# Editing a nanobody against an ester cyclase

The target is an ester cyclase from the Terrabacteria group.

Target sequence: MDAHRNKQNLQRLYDEVMNDHRVDAADELITPDRPDHDPNLPPEFTEGREGFKRLFEMFIEAFPDLSFRNEHMVAEGDLVAAHSLMRGTHRGAFMGIPPTGRSFSVYASDVCRFTDDGLISEHWGVFDMGSLMGQLGVSPPDRA

Starting nanobody, numbered sequentially along the chain: EVQLVESGGGLVQAGGSLRLSCVASGITEPLYLAAWYRQPPGNERDWVATIYVEQRYLADSVKGRFTVSRDNAKNTLYLQMNSLEPEDTATYYCWDLDLDIWGQGTLVTVSS

Structure prediction before any mutation:
Amino acid sequence: MDAHRNKQNLQRLYDEVMNDHRVDAADELITPDRPDHDPNLPPEFTEGREGFKRLFEMFIEAFPDLSFRNEHMVAEGDLVAAHSLMRGTHRGAFMGIPPTGRSFSVYASDVCRFTDDGLISEHWGVFDMGSLMGQLGVSPPDRA
Amino acid sequence: EVQLVESGGGLVQAGGSLRLSCVASGITEPLYLAAWYRQPPGNERDWVATIYVEQRYLADSVKGRFTVSRDNAKNTLYLQMNSLEPEDTATYYCWDLDLDIWGQGTLVTVSS
């Protein structure tokens, strides 16, 4: 297992796509069919690499200064897990919610499986949406 | 072709209640990411509520008085409006954020 390369490739996703907002760089890092197992995402965002790109474009539109700082990254086998600090300022509409001008800082976790060639082939993730919305001044969510 | 049709608006006295419906036709997926907006007379559209999968968010001005819900079997988004105030007078619109389509709106008038 090449855990060091897989960790470097996940860090590259953070640097190029998630922090520099070069969404198309995902084409070099993520397999086309990559399943996403976040149970809180609608199907539009879980369907492969294009689903990831649509989700991230929504976030960048709402938070043009969106950034992630990787706090911890560990690898075992073909899995890499990252614990990150996610920040942004609400300057565009987010899920229809108008910009509040407020900033947020929340934790996110990503677990990625890698191919033998070092591409992300499967994702389990979560971020603290409740705290994010609270920091923007939006009331805590209820279940639909 | 996907269409959203709002209904349930009308004239109501302050303190009253109304339930708005937004029926989606031509959709292949439930309304997982959808919202209610309202446009008061002479003003821009204001956000009222959002459903994101199983999470529901409400604007502070309506929290505790309004609730939003979805019935996937009927492809319908609801806005239950209680304790209505004259300031709630507006045309109410539903919006499917996934498809970026709007309904025609339904007028709610709250008299004192």

All structures and binding outcomes described here are computed predictions, not measurements.

1. The first candidate makes the edit Y52→V in CDR2, and computed binding stays about the same. The tyrosine lies against target P42 and M95, while the shorter valine reaches only M95. Nearby, binder V53 gains target L41 and binder Y57 loses M95. The tyrosine ring seems to offer little net advantage here, and the starting design is kept.

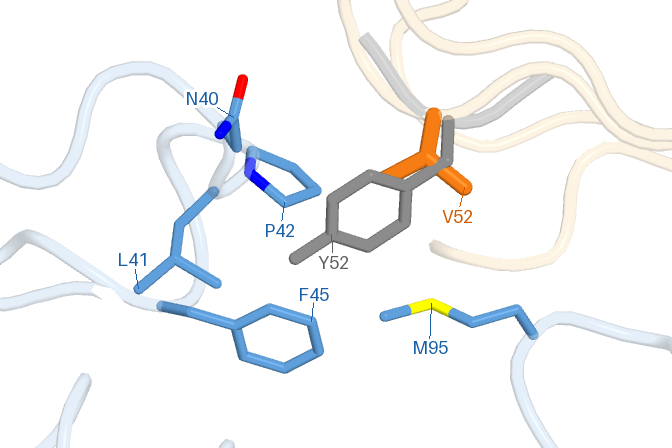
Y52→V near target P42 and M95, with the old side chain gray, the new one orange and target residues blue. Dashes in these pictures mark polar contacts in a single prediction; only those that persist from model to model count as bonds in the text.

2. E54→S, also in CDR2, leaves predicted binding essentially unchanged. The glutamate only grazes target D142, and the serine makes no lasting contact. This position probably contributes little, and the edit is not carried forward.

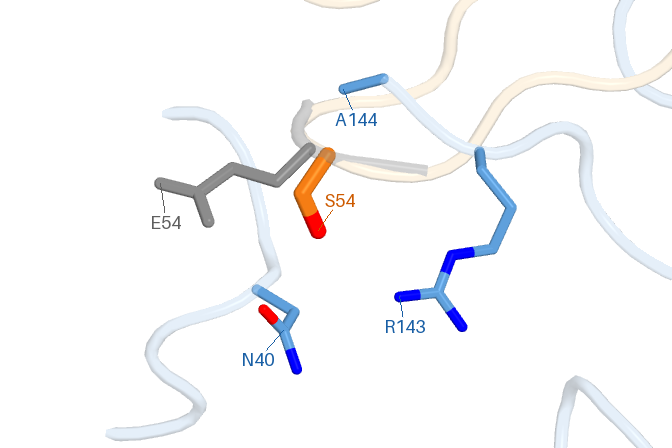
E54→S with target N40, R143 and A144.

3. The paired edits Y52→M and D98→M are favored by the calculation. Binder M52 keeps the contacts with target P42 and M95, and V53 gains target L41. In CDR3, D98 forms a salt bridge with target R54 but also sits close to the like charge of target E44. Methionine gives up the bridge, removes the repulsion, and rests against E44 and F45. That may be a good trade, although neither edit is tested alone. This candidate becomes the best design so far.

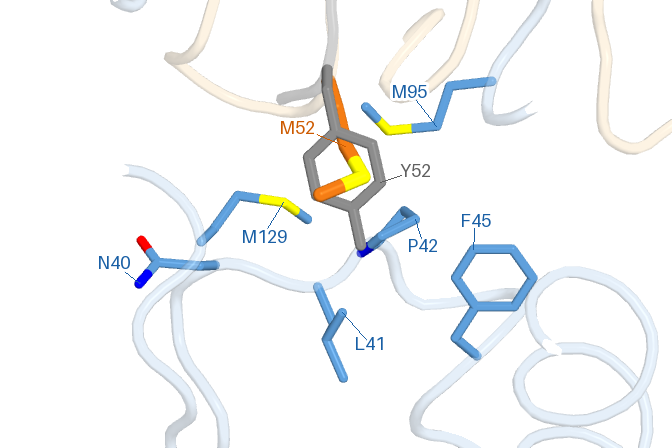
Y52→M with target L41, P42, F45 and M95.

4. With M52→F and Y57→F together, computed binding holds level. Binder F52 adds target L41, F45 and M129 to P42 and M95. Binder F57 keeps the tyrosine's contacts with target M95, I97, M133 and V138 and adds P141. Elsewhere, binder Q55 meets target M129 and binder L33 loses F45. The broader contact brings no net gain, so the pair is not kept.

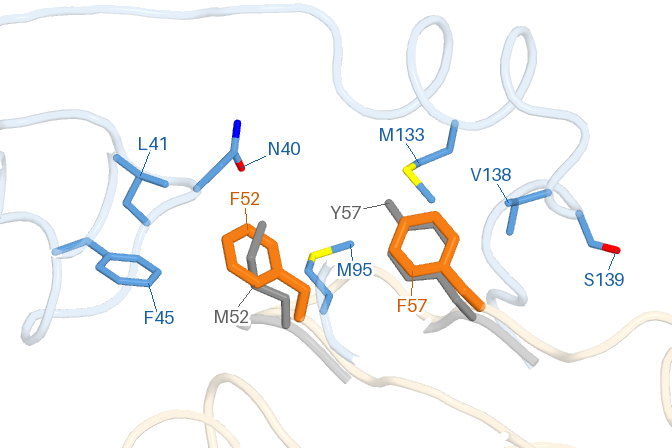
Y57→F and M52→F with target L41, F45, M95, M133 and V138.

5. T50→M is expected to hurt badly. Binder T50, in CDR2, touches target M95 and hydrogen bonds to its backbone. Methionine is longer and has no hydroxyl to make that bond, and the calculation cannot place this candidate reliably on the target. T50 stays.

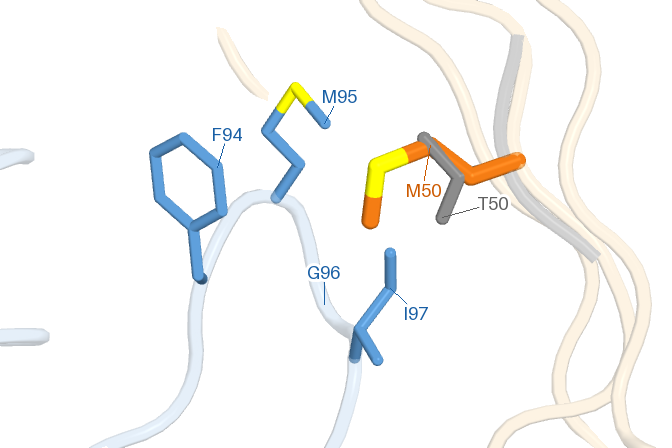
T50→M, laid onto the earlier design's pose, with target F94, M95, G96 and I97.

6. The edit T50→I also sends computed binding far down, with no dependable arrangement of the complex. Isoleucine branches like threonine but is larger and wholly nonpolar. Both replacements suggest that the position needs its bond to the target M95 backbone, its small size, or both. The threonine is again retained.

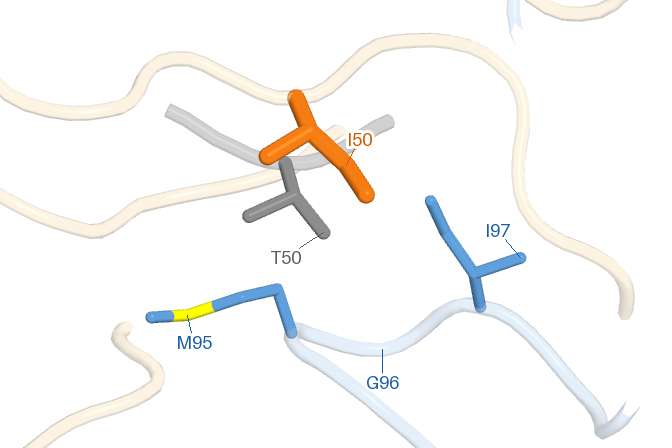
T50→I with target M95, G96 and I97.

7. With M52→F alone, computed binding goes up. The ring keeps target P42 and M95 and also reaches L41 and F45, plausibly filling this hydrophobic patch better than methionine does. The gain comes even though binder L33, Y37 and V53 lose their respective contacts with target F45, G96 and L41, and binder E29 approaches the like charge of target E44. Comparison with candidate 4 suggests that Y57→F offsets the benefit there. F52 joins the best design so far.

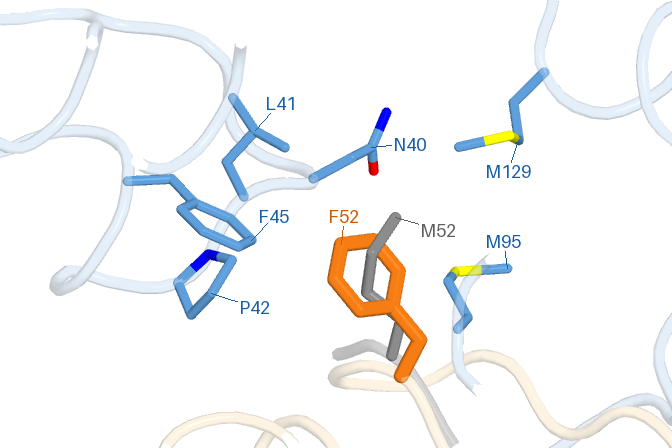
M52→F with target L41, P42, F45 and M95.

8. Y32→H, in CDR1, is neither favored nor disfavored by the calculation. Histidine lies against target P42 and P43 as tyrosine does, and adds a hydrogen bond to target E44. That bond may do little more than replace bonds to water. Y32 remains.

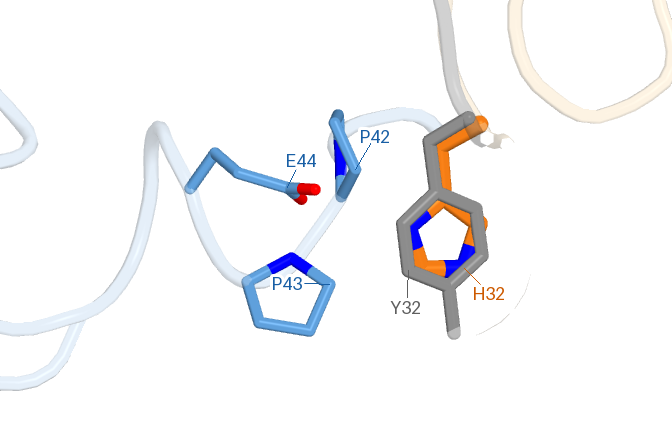
Y32→H with target P42, P43 and E44.

9. The calculation strongly disfavors Y57→E. In the best design so far, this CDR2 tyrosine lies among target M95, I97, M133, V138 and P141, all nonpolar. Burying a carboxylate there would be costly, which may be why the candidate has no trustworthy predicted placement. The edit is dropped.

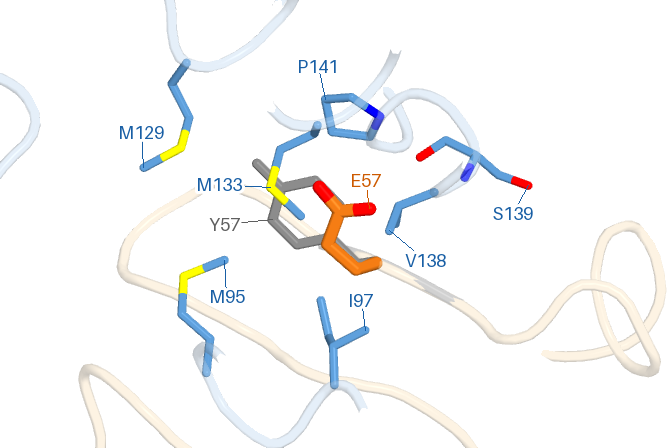
Y57→E, laid onto the earlier design's pose, with target M95, I97, M133, V138 and P141.

10. Computed binding falls steeply with Y57→V. Valine still touches target I97, M133 and V138 but no longer reaches M95 or P141. Binder F52 trades target F45 for M129, binder K63 loses target S139, and binder E29 moves away from target E44. Nonpolar character alone appears insufficient without the reach of a ring, and Y57 is kept.

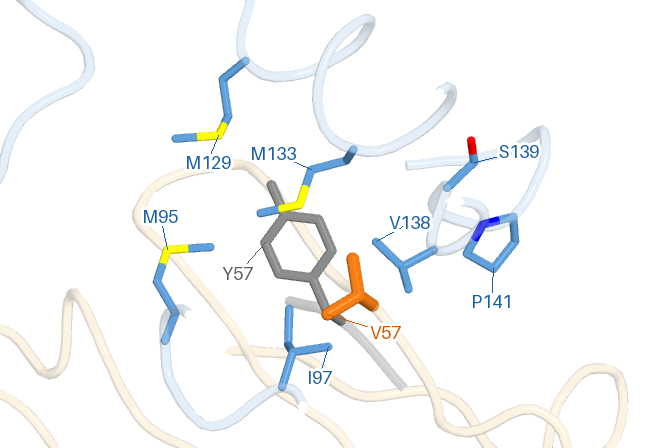
Y57→V with target M95, I97, M133, V138 and P141.

11. Together, L33→H in CDR1 and L97→M in CDR3 are expected to hurt a great deal. Both binder leucines touch target M95. Methionine preserves that contact, whereas H33 leaves it for target P42 and E44. Binder Y32 also loses target P43, F52 loses L41, and E29 is no longer near E44. Losing nonpolar cover on M95 is a possible cause, but the edits cannot be judged separately, and neither is kept.

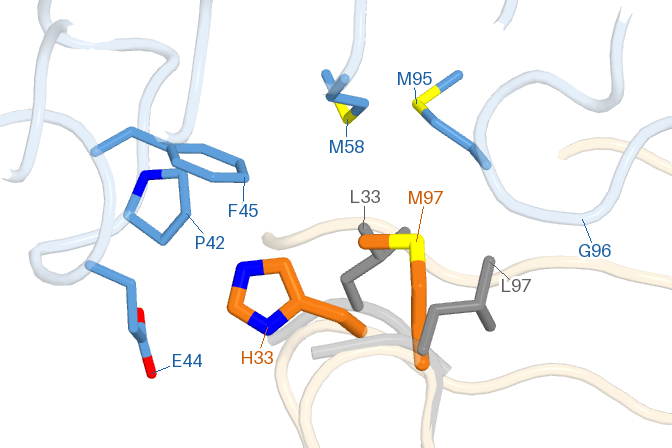
L33→H and L97→M with target P42, E44, F45 and M95.

12. Y57→D brings a large drop in computed binding, and the position of the nanobody on the target becomes uncertain. Aspartate is both short and charged, so it seems poorly suited to replace a ring lying against target M95, I97 and M133. The best design so far is unchanged.

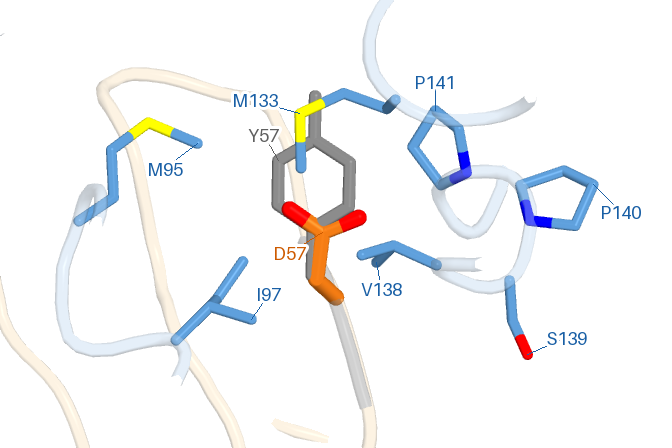
Y57→D, laid onto the earlier design's pose, with target M95, I97, M133 and V138.

13. Y57→Q is heavily disfavored by the calculation, which again finds no convincing complex. Glutamine is neutral, so charge cannot be the whole explanation at this position. Loss of the broad ring against the target's nonpolar patch fits the glutamine, valine and acidic replacements alike. The tyrosine stays.

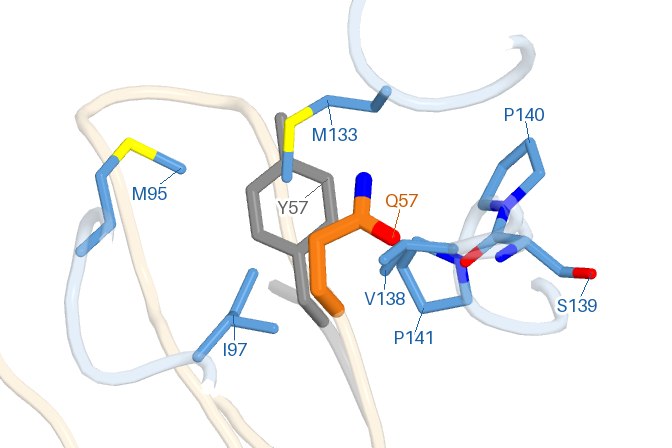
Y57→Q with target M95, I97, M133, V138 and P141.

14. When L33→N is combined with Y57→F, computed binding goes down. Binder F57 preserves all of the tyrosine's contacts, while N33 exchanges target M95 for P42. Binder W95 gains target G96, and F52 loses L41. As in candidate 11, a polar residue at binder position 33 leaves M95, but the missing hydroxyl at position 57 may share the cost. Both edits are set aside.

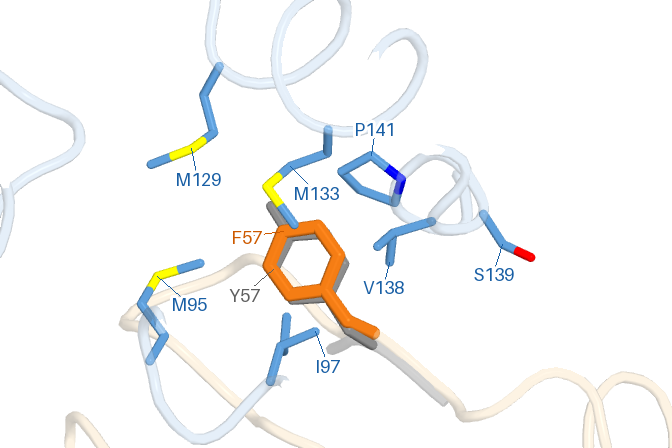
Y57→F with target M95, I97, M133, V138 and P141.

15. The combination of Y32→T and F52→Y is expected to hurt. Binder T32 keeps target P42 but loses P43. Binder Y52 holds P42 and M95, adds M129 and hydrogen bonds to the backbone of target N40, but gives up L41 and F45. Binder E29 also leaves target E44. The new bond apparently does not repay the lost nonpolar contact, though either edit could be responsible. Y32 and F52 remain.

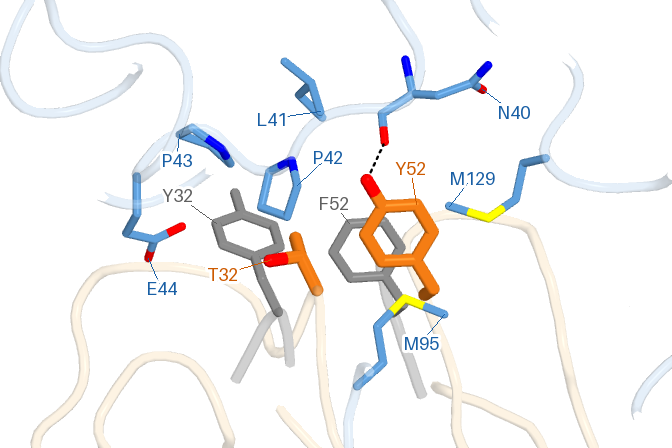
F52→Y and Y32→T with target N40, L41, P42, P43 and M95.

16. L97→H raises computed binding. Where the leucine touches target M95, histidine hydrogen bonds to target E44 and lies against F45 and M58. Its ring, with flat faces and a polar edge, seems to suit this meeting of acidic and hydrophobic side chains. Binder L33 regains target F45, binder Y37 and W95 touch G96, and binder E29 no longer crowds E44. These changes appear to outweigh binder Y57 losing target P141 and M98 losing F45. H97 is carried into the best design so far.

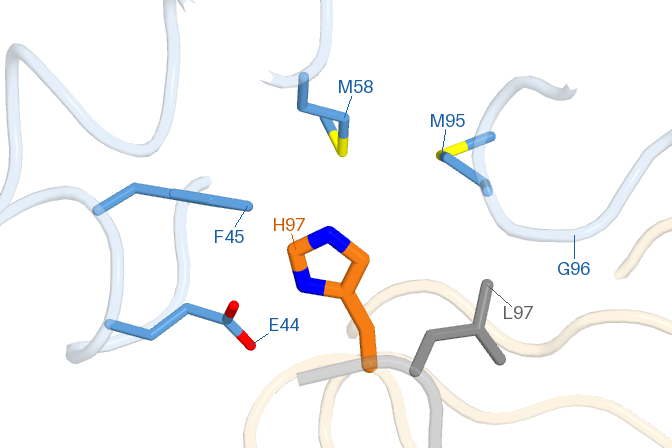
L97→H with target E44, F45, M58 and M95.

17. The pair L33→Y and Y57→L is strongly disfavored by the calculation. Binder Y33 keeps target F45 and M95 and adds hydrogen bonds to the backbone of M95 and G96. Binder L57, however, retains only target M133, losing M95, I97 and V138. Binder V53 gains target L41, while W95 loses G96 and H97 loses M58. The earlier results make the missing ring at position 57 the likelier cause, but Y33 is not tested alone. Neither edit is adopted.

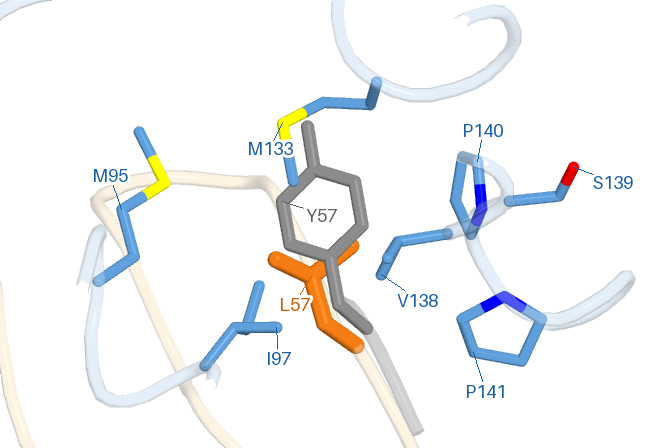
Y57→L with target M95, I97, M133 and V138.

18. Y57→V, now made in the design carrying H97, again lowers computed binding sharply. Valine touches target I97, M133 and V138 but misses M95, while binder F52 loses target F45 and H97 loses M58. The CDR3 edit evidently does not make up for a small side chain here, and Y57 is retained.

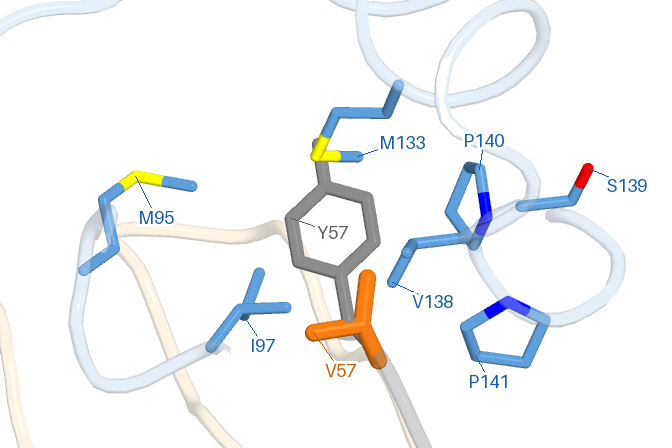
Y57→V with target M95, I97, M133, V138 and P141.

The best design overall is candidate 16, which differs from the start by Y52→F, L97→H and D98→M. Its computed binding is far above that of the starting nanobody, and its interface is predicted with confidence.

Final sequence: EVQLVESGGGLVQAGGSLRLSCVASGITEPLYLAAWYRQPPGNERDWVATIFVEQRYLADSVKGRFTVSRDNAKNTLYLQMNSLEPEDTATYYCWDHMLDIWGQGTLVTVSS

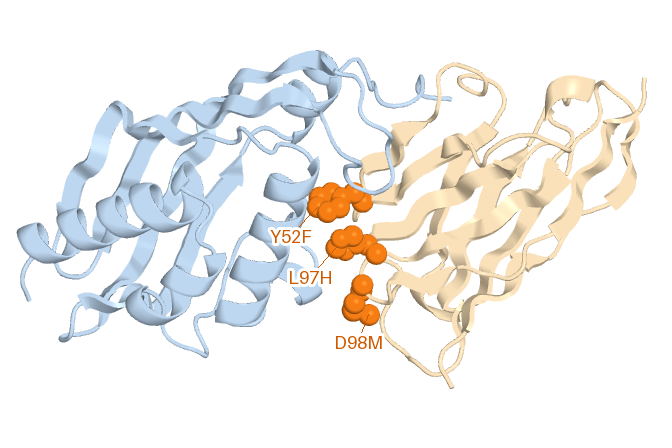
The final complex, with the target pale blue, the binder pale orange and the side chains that differ from the start as orange spheres.

The predictions favor a binder that surrounds the target loop from M95 to P98 with mostly nonpolar side chains. Binder L33, T50, F52, Y57 and W95 all meet target M95, while framework residues Y37 and W47 lie against G96. T50 and Y37 also hydrogen bond to the loop's backbone. Position 50 is best left as a small threonine, and position 57 calls for an aromatic ring, preferably tyrosine, spanning target M95, I97, M133 and V138.

Around target P42, E44 and F45, the calculation favors phenylalanine at binder position 52 and histidine at 97, where it can bond to E44 while touching F45 and M58. Neutral methionine at 98 also appears suitable, although it is only tested alongside another edit. Either tyrosine or histidine serves against the target prolines at position 32, and position 54 seems to matter little.

The predictions argue against larger nonpolar residues at binder position 50 and against small, acidic or amide side chains at 57. More tentatively, they discourage histidine or asparagine at 33 and an acidic residue next to target E44. An added hydrogen bond is not by itself a sign of better predicted binding, especially when hydrophobic contact is lost along the way.